Student: The target is an HTH dtxR-type domain-containing protein from the Terrabacteria group.

Target sequence: MESKKYSESLENYLEAICMHGGINVRSIDLAKQLKVSRASVNKAINTLIEEGLVEKELYGDISLTPKGKEISHKILWKHNLLKSFLINILKVEPEIANEEACGIEHSISDETGRKLEKFMEQLKTE

Starting nanobody: QVQLQESGGGLVQAGGSLRLSCAASGNIYFIFRMGWYRQAPGKEREFVAAIYFFGDTDYADSVKGRFTISRDNAKNTVYLQMNSLKPEDTAVYYCASWLREYWGQGTQVTVSS

The predicted pose of the binder on its target:
Amino acid sequence: MESKKYSESLENYLEAICMHGGINVRSIDLAKQLKVSRASVNKAINTLIEEGLVEKELYGDISLTPKGKEISHKILWKHNLLKSFLINILKVEPEIANEEACGIEHSISDETGRKLEKFMEQLKTE
Amino acid sequence: QVQLQESGGGLVQAGGSLRLSCAASGNIYFIFRMGWYRQAPGKEREFVAAIYFFGDTDYADSVKGRFTISRDNAKNTVYLQMNSLKPEDTAVYYCASWLREYWGQGTQVTVSS
């Protein structure tokens, strides 16, 4: 089944939640990392809850559902794949590579990611 | 930074089975291609099996049909199920991250006749 495509903004929230461990994540940490207001975080979290991707825990902490974790792992995989390509193949500085990977990751398909992962493995001297 | 730890090696009779585990910790490399390699005394390290993010697998010809690689992303662990073991499978088995950037310490597998 084709996965529902979410907005770049919502995908950034999913990725950030996953990077903080994906369980009992505080909204203030998300606001700080994403450089957005608490109101923006709350709005995005409510949308993610409606989509079945996150849940509110006791005391308002945020956790990924199994579906949310699956989608978040794909986004995180694309981010780190692109970051590694930029650093290891193109020799881009790590901080710049991270920023540029963030900008690209939402635009490539799963199939493009699969091909890039295999391609980079082939480039390594065996 | 990624840390890889193999386990499950040991001594087994020819025709027997072993399951190796590779637990990954630290960074997020656990979601990329992971591979198993082996090195027998006096020989170069050789590829055994690999598994990619979406579950695609590759095997060395010498182990096809006998070995199965699998992954449990919840446990950040990759497995190598080794069946129908032969004395020539005797080696230190290593797991390696994508691009072979990180390696485990290895686990000894010895197959007696």
């Amino acid at each position: 089944m084709e996965s529902k495509k979410y907005s770049e903004s919502l995908e950034n929230y999913l990725e950030a939640i996953c990077m903080h461990g994906g369980i009992n994540v505080r909204s203030i940490d998300l606001a700080k990392q994403l450089k957005v207001s608490r109101a923006s975080v709350n709005k995005a979290i409510n949308t993610l809850i409606e989509e079945g991707l996150v849940e509110k825990e006791l005391y308002g902490d945020i956790s990924l559902t199994p579906k949310g974790k699956e989608i978040s792992h794909k986004i995180l995989w694309k981010h780190n794949l692109l970051k590694s390509f930029l650093i290891n193949i193109l020799k881009v500085e790590p901080e710049i590579a991270n920023e540029e990977a963030c900008g690209i990751e939402h635009s490539i398909s799963d199939e493009t990611g699969r091909k890039l992962e295999k391609f980079m493995e082939q480039l390594k001297t065996e | 930074q990624v840390q890889l730890q193999e386990s499950g090696g040991g001594l087994v009779q020819a025709g027997g089975s072993l399951r190796l585990s590779c637990a990954a910790s630290g960074n997020i490399y656990f979601i990329f291609r992971m591979g198993w390699y082996r090195q027998a005394p006096g020989k170069e390290r050789e590829f055994v099996a690999a598994i990619y993010f979406f579950g695609d697998t590759d095997y060395a010809d010498s182990v096809k049909g006998r070995f199965t690689i699998s992954r449990d992303n919840a446990k950040n662990t990759v497995y190598l199920q080794m069946n129908s073991l032969k004395p020539e499978d005797t080696a230190v088995y290593y797991c390696a991250s994508w691009l072979r950037e990180y390696w485990g310490q290895g686990t000894q597998v010895t197959v007696s006749s």

Tutor: All the structures and outcomes here are computed predictions, not measurements.

Student: Numbering sequentially along each chain, if we make Arg100Thr in the binder's CDR3, do we lose affinity?

Tutor: Yes, predicted affinity falls. Arg100 forms a salt bridge with target Glu121 and both packs against and hydrogen-bonds to target Lys124. Short, uncharged threonine only grazes Lys124. Other contacts rearrange too, but the lost charge pair is a plausible cause. The starting design remains the incumbent.

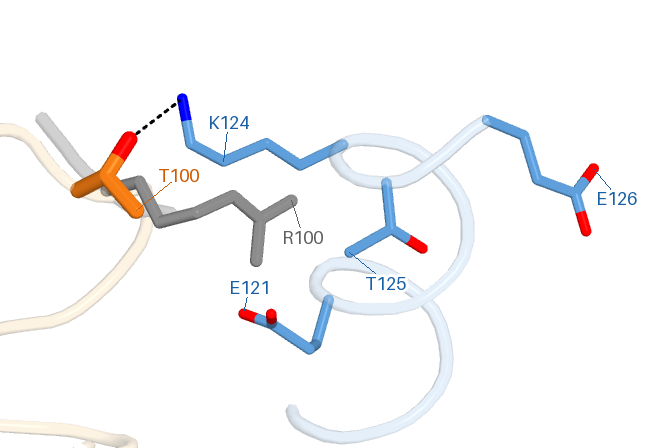
Arg100Thr near target Glu121 and Lys124, with the old side chain gray, the new one orange and target residues blue. Dashes in these pictures mark polar contacts in a single prediction; a bond that most other predictions lack is treated as absent in the text.

Student: Does the Phe53His/Leu99Met variant bind less well than the incumbent?

Tutor: Yes, less well in the model. In CDR2, Phe53 lies against target Lys74 and Trp77, whereas the more polar histidine finds no stable contact. Met99 keeps leucine's contacts and adds target Lys124. That casts suspicion on position 53, though the pair cannot be separated.

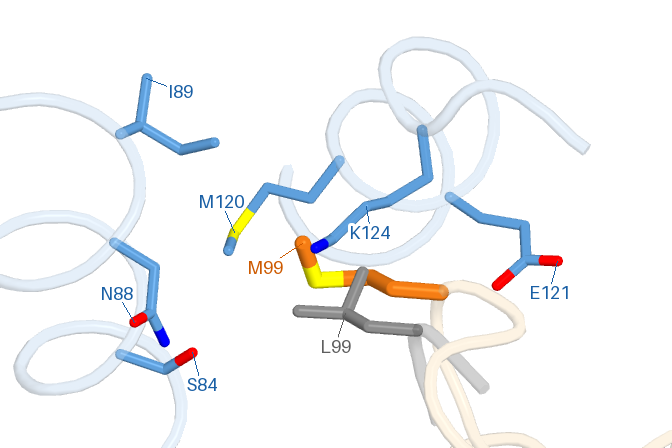
Leu99Met, with target Met120, Glu121 and Lys124.

Student: Is Asp56Trp, in CDR2, likely to strengthen binding?

Tutor: No, it probably weakens it. Asp56 forms salt bridges with target Arg114 and Lys118. Tryptophan instead packs against target Trp77, Asp110 and Arg114, while binder Asp58 takes over Lys118. The added bulk apparently fails to repay the loss of a well-placed negative charge.

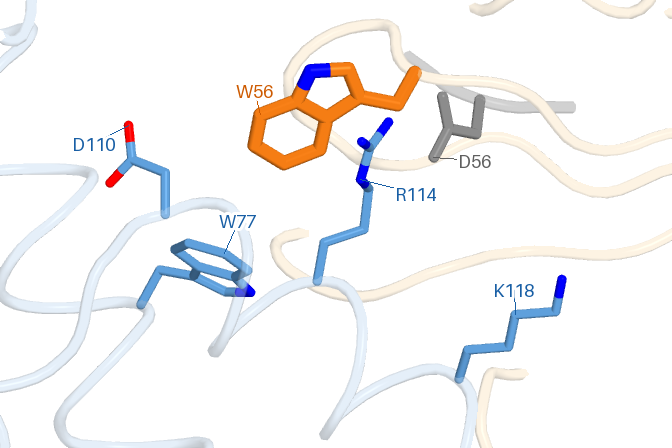
Asp56Trp, with target Trp77, Asp110, Arg114 and Lys118.

Student: Consider Ile28Met/Asp56Leu. Does it raise, lower or preserve binding?

Tutor: It lowers predicted binding sharply. Ile28, in CDR1, touches target Leu76, and leucine cannot supply Asp56's salt bridges. The variant has no reliable modelled placement, however, so I can neither describe new contacts nor divide the blame.

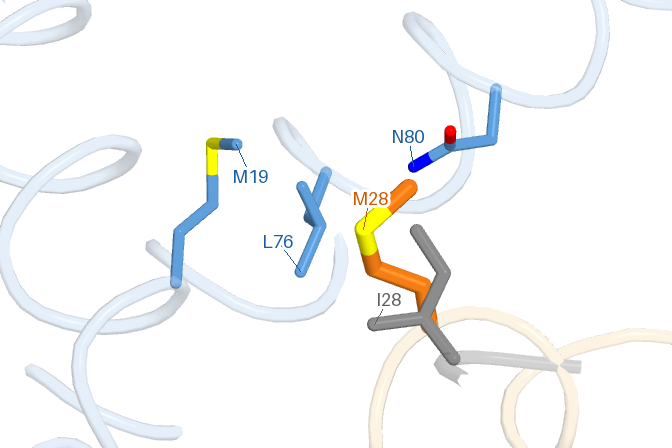
Ile28Met, with target Met19, Leu76 and Asn80.

Student: How would you rate Phe54Leu, in CDR2?

Tutor: Beneficial, most likely. Phe54 packs against target Lys74, Trp77, Asp110 and Arg114, and leucine keeps all but Lys74. Binder Ile28 and Leu99 also give up contacts, so extra contact does not explain the gain. Perhaps a smaller hydrophobic side chain sits more comfortably here. This variant becomes the incumbent.

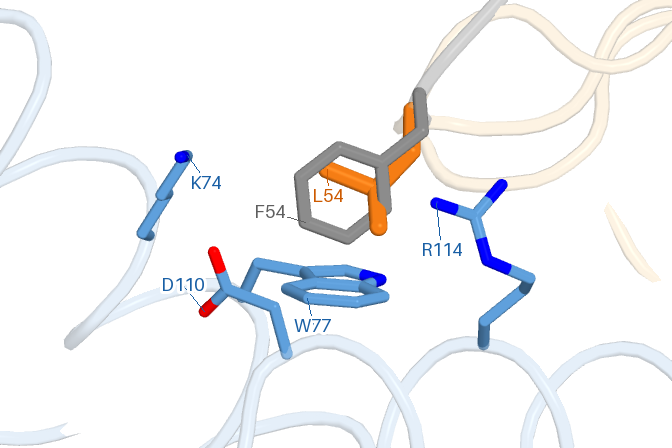
Phe54Leu, with target Lys74, Trp77, Asp110 and Arg114.

Student: If we make Phe32Tyr in CDR1, do we lose affinity?

Tutor: No, predicted affinity is about the same. Phe32 rests against target Trp77, Asn80, Leu81 and Glu117. Tyrosine gives up the last two but hydrogen-bonds to Asn80 and the backbone of target Leu76. It looks like an even trade of packing for polar bonds, and the incumbent stays.

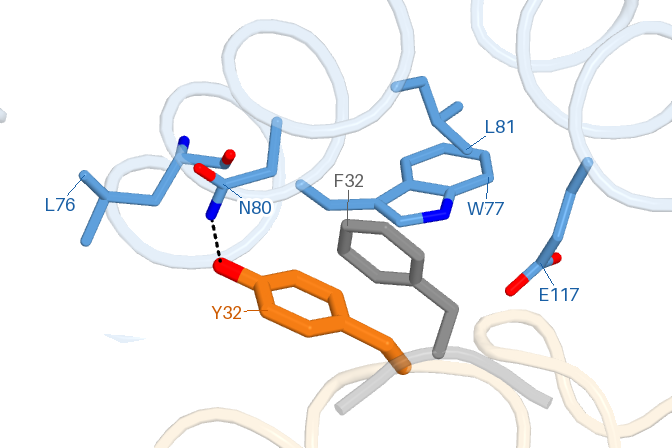
Phe32Tyr, with target Leu76, Trp77, Asn80 and Leu81.

Student: Does the Phe53Met variant bind less well than the incumbent?

Tutor: Yes, it is predicted to. In the incumbent, Phe53 spans target His73, Lys74 and Trp77. Methionine retains the backbone hydrogen bond to target Glu117 but packs only against Trp77. A broad, flat ring seems to cover this surface better than a flexible chain.

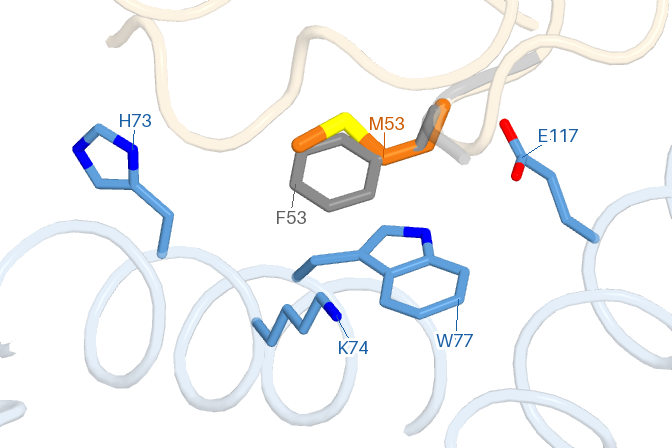
Phe53Met, with target His73, Lys74, Trp77 and Glu117.

Student: Is Asp56Gly likely to strengthen binding?

Tutor: No, it probably weakens it. Without a side chain, the salt bridges to target Arg114 and Lys118 vanish and nothing replaces them. Since glycine adds no bulk, this suggests that the aspartate itself contributes.

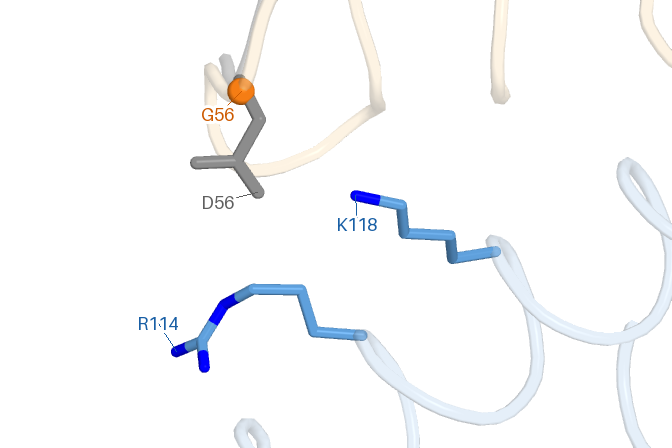
Asp56Gly, with target Arg114 and Lys118.

Student: What does Tyr52Met, in CDR2, do to binding?

Tutor: It lowers it greatly in the prediction. Methionine touches target Glu117 and Lys118 just as tyrosine does, but binder Asp56 loses its hold on Lys118, and binder Trp98 leaves target Leu81. The rigid ring may help keep the surrounding contacts in place.

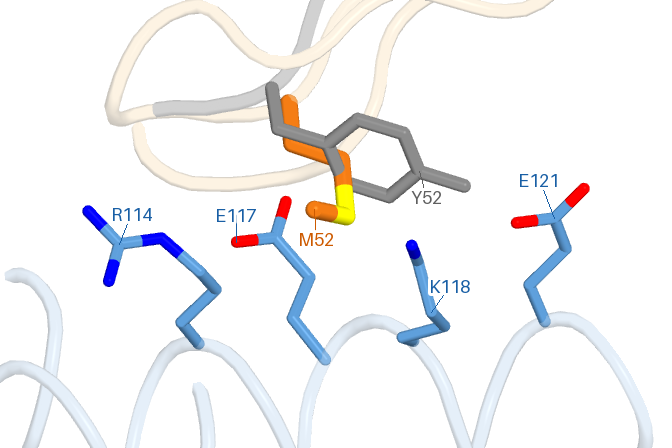
Tyr52Met, with target Arg114, Glu117, Lys118 and Glu121.

Student: How would you rate Asp56Lys/Leu99Ile?

Tutor: Very harmful, most likely. No dependable bound arrangement emerges. Lysine would put a positive charge beside target Arg114 and Lys118, making repulsion a reasonable guess. Isoleucine's branching might also disturb Leu99's packing against target Met120 and Lys124.

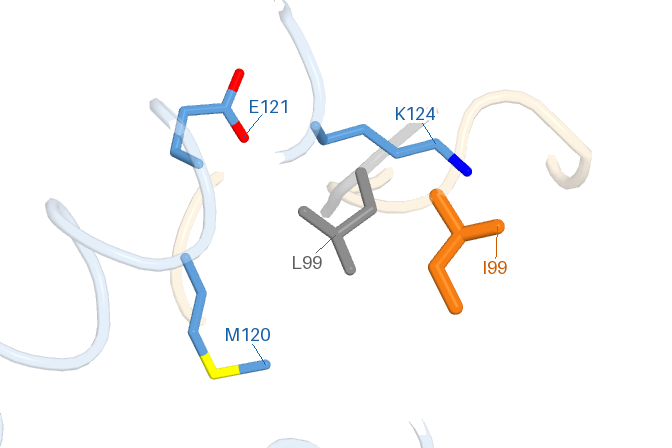
Leu99Ile laid onto the earlier design's pose, with target Met120, Glu121 and Lys124.

Student: If we make Leu54Tyr, do we lose affinity?

Tutor: Yes, predicted affinity falls steeply. Tyrosine keeps leucine's partners, reaches target Lys74 and hydrogen-bonds to target Asp110. But binder Phe53 loses its backbone bond to target Glu117, and binder Asp56 its salt bridge to target Arg114. A larger residue can apparently gain contacts at its neighbors' expense.

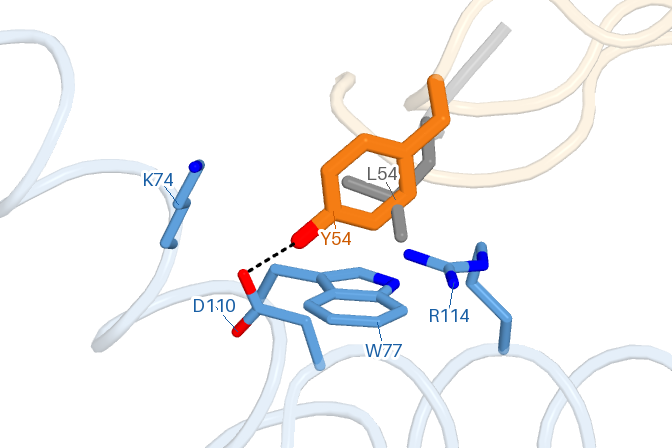
Leu54Tyr, with target Lys74, Trp77, Asp110 and Arg114.

Student: Does the Tyr52Asp/Arg100Asn variant bind less well than the incumbent?

Tutor: Yes, less well by prediction. Asp52 abandons tyrosine's packing and pairs with target Arg114, while binder Asp56 loses that same salt bridge. Binder Phe53 also leaves target Trp77 and Glu117. Asn100 touches target Glu121 but cannot pair charges with it. Either mutation could be responsible.

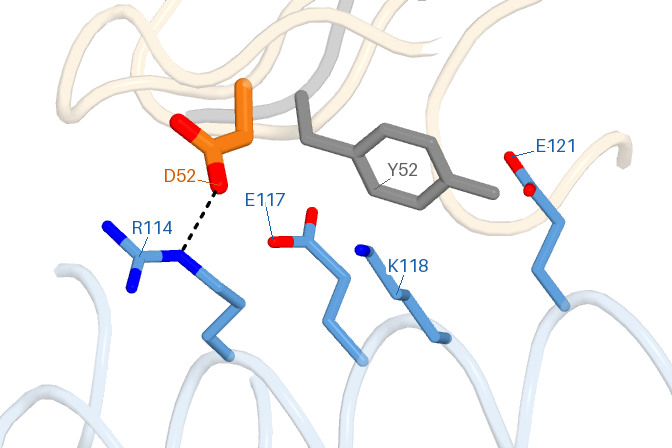
Tyr52Asp, with target Arg114, Glu117, Lys118 and Glu121.

Student: Is Arg33Lys, in CDR1, likely to strengthen binding?

Tutor: No, it probably weakens it. Lysine preserves arginine's salt bridge to target Glu121 and its backbone bond to target Glu117, so its own contacts offer no explanation. The cost may be indirect, as binder Arg100 loses its salt bridge to Glu121 and binder Trp98 its contact with target Leu81.

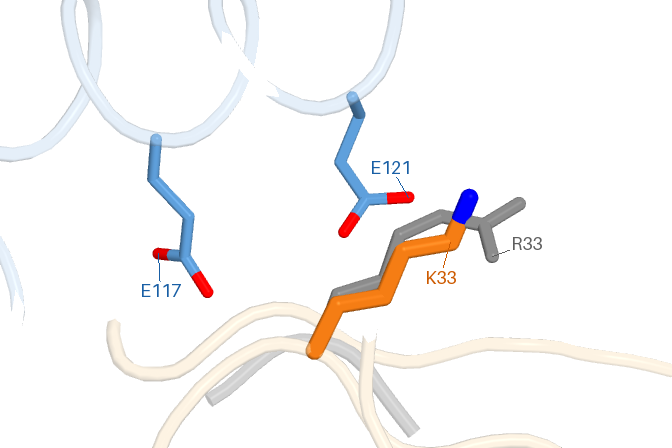
Arg33Lys, with target Glu117 and Glu121.

Student: Consider Leu54Ile/Asp56Tyr. Does it raise, lower or preserve binding?

Tutor: It lowers modelled binding. Isoleucine touches the same target residues as leucine. Tyr56 leans on target Arg114 without either salt bridge, though binder Asp58 picks up target Lys118. Binder Phe53 also loses its backbone bond to target Glu117. Neither mutation can be singled out.

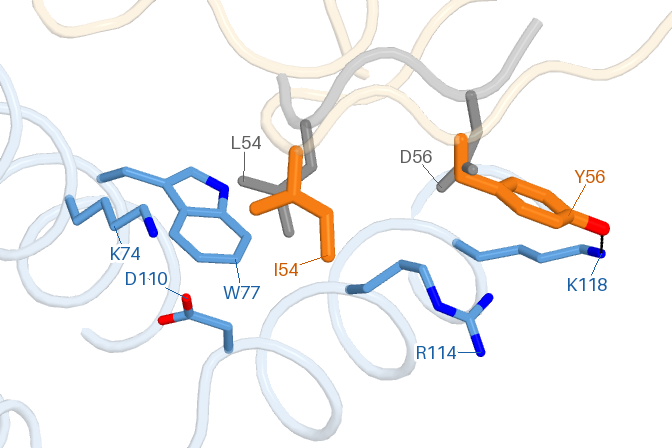
Leu54Ile/Asp56Tyr, with target Trp77, Asp110, Arg114 and Lys118.

Student: How would you rate Tyr52Glu?

Tutor: Strongly harmful, most likely. Where tyrosine packs against target Glu117 and Lys118, glutamate brings a negative charge close to Glu117. Binder Asp56 also loses Lys118. Repulsion may contribute, but uncharged methionine fares badly too, so the missing ring is the likelier common cause.

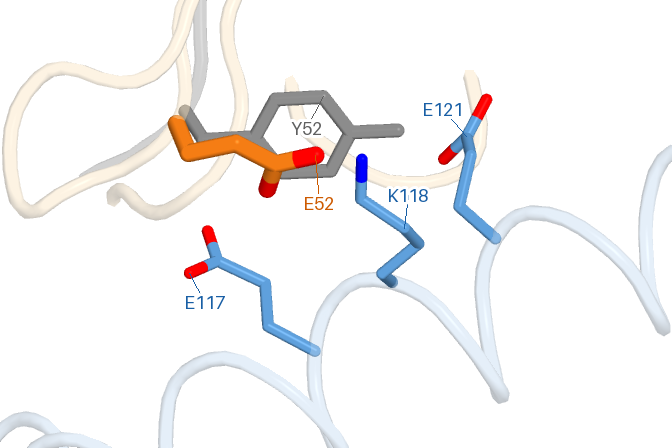
Tyr52Glu, with target Glu117, Lys118 and Glu121.

Student: If we make Phe32Leu/Phe53Arg, do we lose affinity?

Tutor: Yes, computed affinity drops. Leu32 retains target Trp77 and Leu81 but loses Asn80 and Glu117. Arg53 keeps its backbone bond and Trp77 but loses target His73 and Lys74. That resembles Phe53Met, although both mutations reduce packing and either could matter.

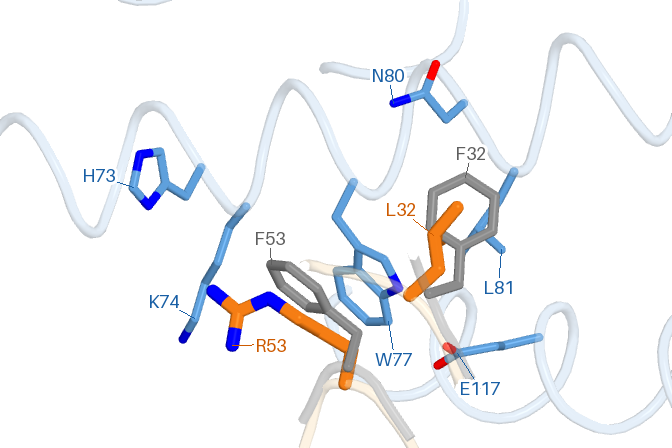
Phe32Leu/Phe53Arg, with target His73, Lys74, Trp77, Asn80 and Leu81.

Student: Does the Phe32Gln/Asp56Tyr variant bind less well than the incumbent?

Tutor: No, about as well in the model, so the incumbent stays. Gln32 exchanges the ring's packing for a hydrogen bond to the backbone of target Trp77, and Tyr56 again touches only target Arg114. New contacts may compensate: binder Tyr29 meets target Asn80, and binder Arg33 and Trp98 add contacts with target Glu117. Neither Phe32 nor Asp56 appears indispensable.

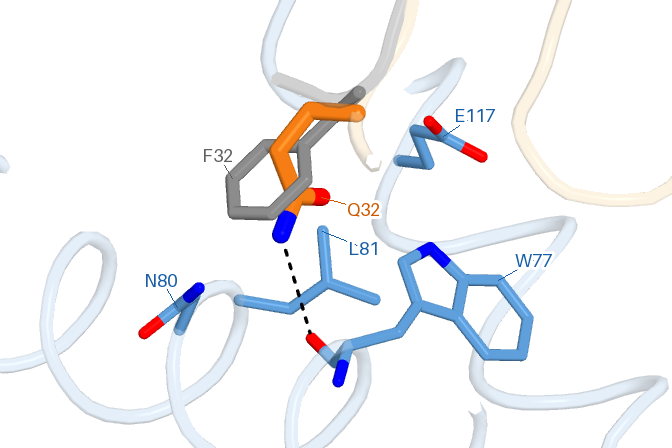
Phe32Gln, with target Trp77, Asn80, Leu81 and Glu117.

Student: Is Asp56Pro likely to strengthen binding?

Tutor: No, it probably weakens it. Like glycine, proline loses both salt bridges and makes no lasting target contact. Binder Phe53's backbone bond to target Glu117 also goes, perhaps because proline constrains the loop.

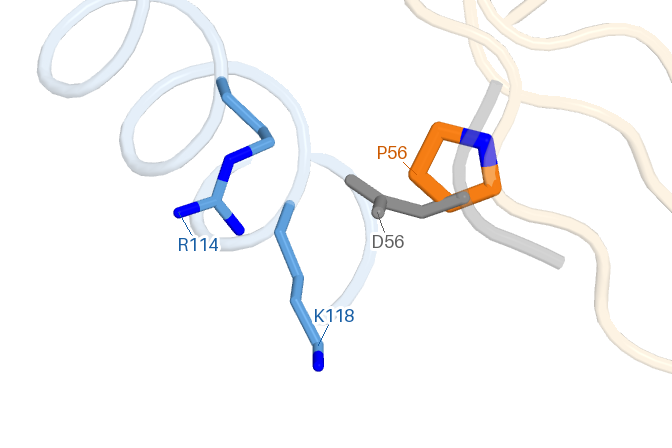
Asp56Pro, with target Arg114 and Lys118.

Student: Consider Arg33Tyr/Trp98Asn. Does it raise, lower or preserve binding?

Tutor: It raises predicted binding, and this variant becomes the incumbent. Tyr33 still packs against target Glu121, without arginine's salt bridge or backbone bond. In CDR3, Trp98 covers target Leu81, Ser84 and Met120, whereas asparagine just brushes Glu121. Meanwhile binder Phe32 reaches Ser84, and binder Leu99 trades target Lys124 for Asn88 and Ile89. Removing the bulky tryptophan may let these neighbors settle closer, but neither mutation is tested alone.

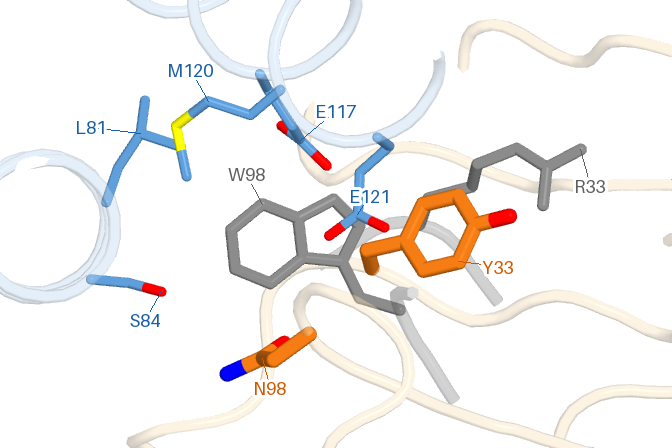
Arg33Tyr/Trp98Asn, with target Leu81, Ser84, Glu117, Met120 and Glu121.

Student: Which design is best overall?

Tutor: The one carrying Arg33Tyr/Phe54Leu/Trp98Asn. It is predicted to bind far better than the starting nanobody, with a confidently modelled interface.

Final sequence: QVQLQESGGGLVQAGGSLRLSCAASGNIYFIFYMGWYRQAPGKEREFVAAIYFLGDTDYADSVKGRFTISRDNAKNTVYLQMNSLKPEDTAVYYCASNLREYWGQGTQVTVSS

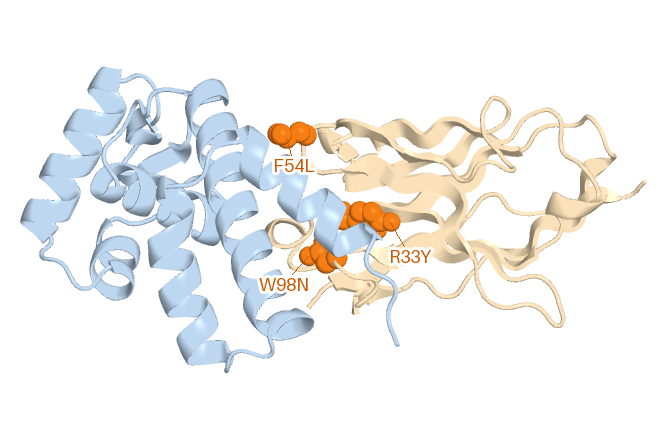
The whole final complex, with the target pale blue, the binder pale orange and the side chains that differ from the start as orange spheres.

Student: What does this target want from a binder?

Tutor: The predictions favor hydrophobic packing on a mostly helical surface, supported by well-placed charges. CDR2 carries much of it: an aromatic Tyr52 against target Glu117 and Lys118, Phe53 across target His73, Lys74 and Trp77, and a modestly sized Leu54 against target Trp77, Asp110 and Arg114. An acidic Asp56 suits target Arg114 and Lys118, as every single replacement tried there fares worse, although tyrosine is tolerated alongside Gln32.

Binder position 32, beside target Trp77 and Asn80, accepts either packing or hydrogen bonding. Tyr33 and Asn98 are favored as a pair, with Leu99 against target Asn88, Ile89 and Met120. Arg100, which ends up bonded to the backbone of target Leu123, is preferred to the shorter neutral residues tried.

The predictions argue against removing the ring at binder position 52 or 53, putting an aromatic at 54, or placing like charges near target Glu117, Arg114 and Lys118. They also favor judging a side chain by what happens to its neighbors, since gaining contacts of its own is no guarantee of a better design.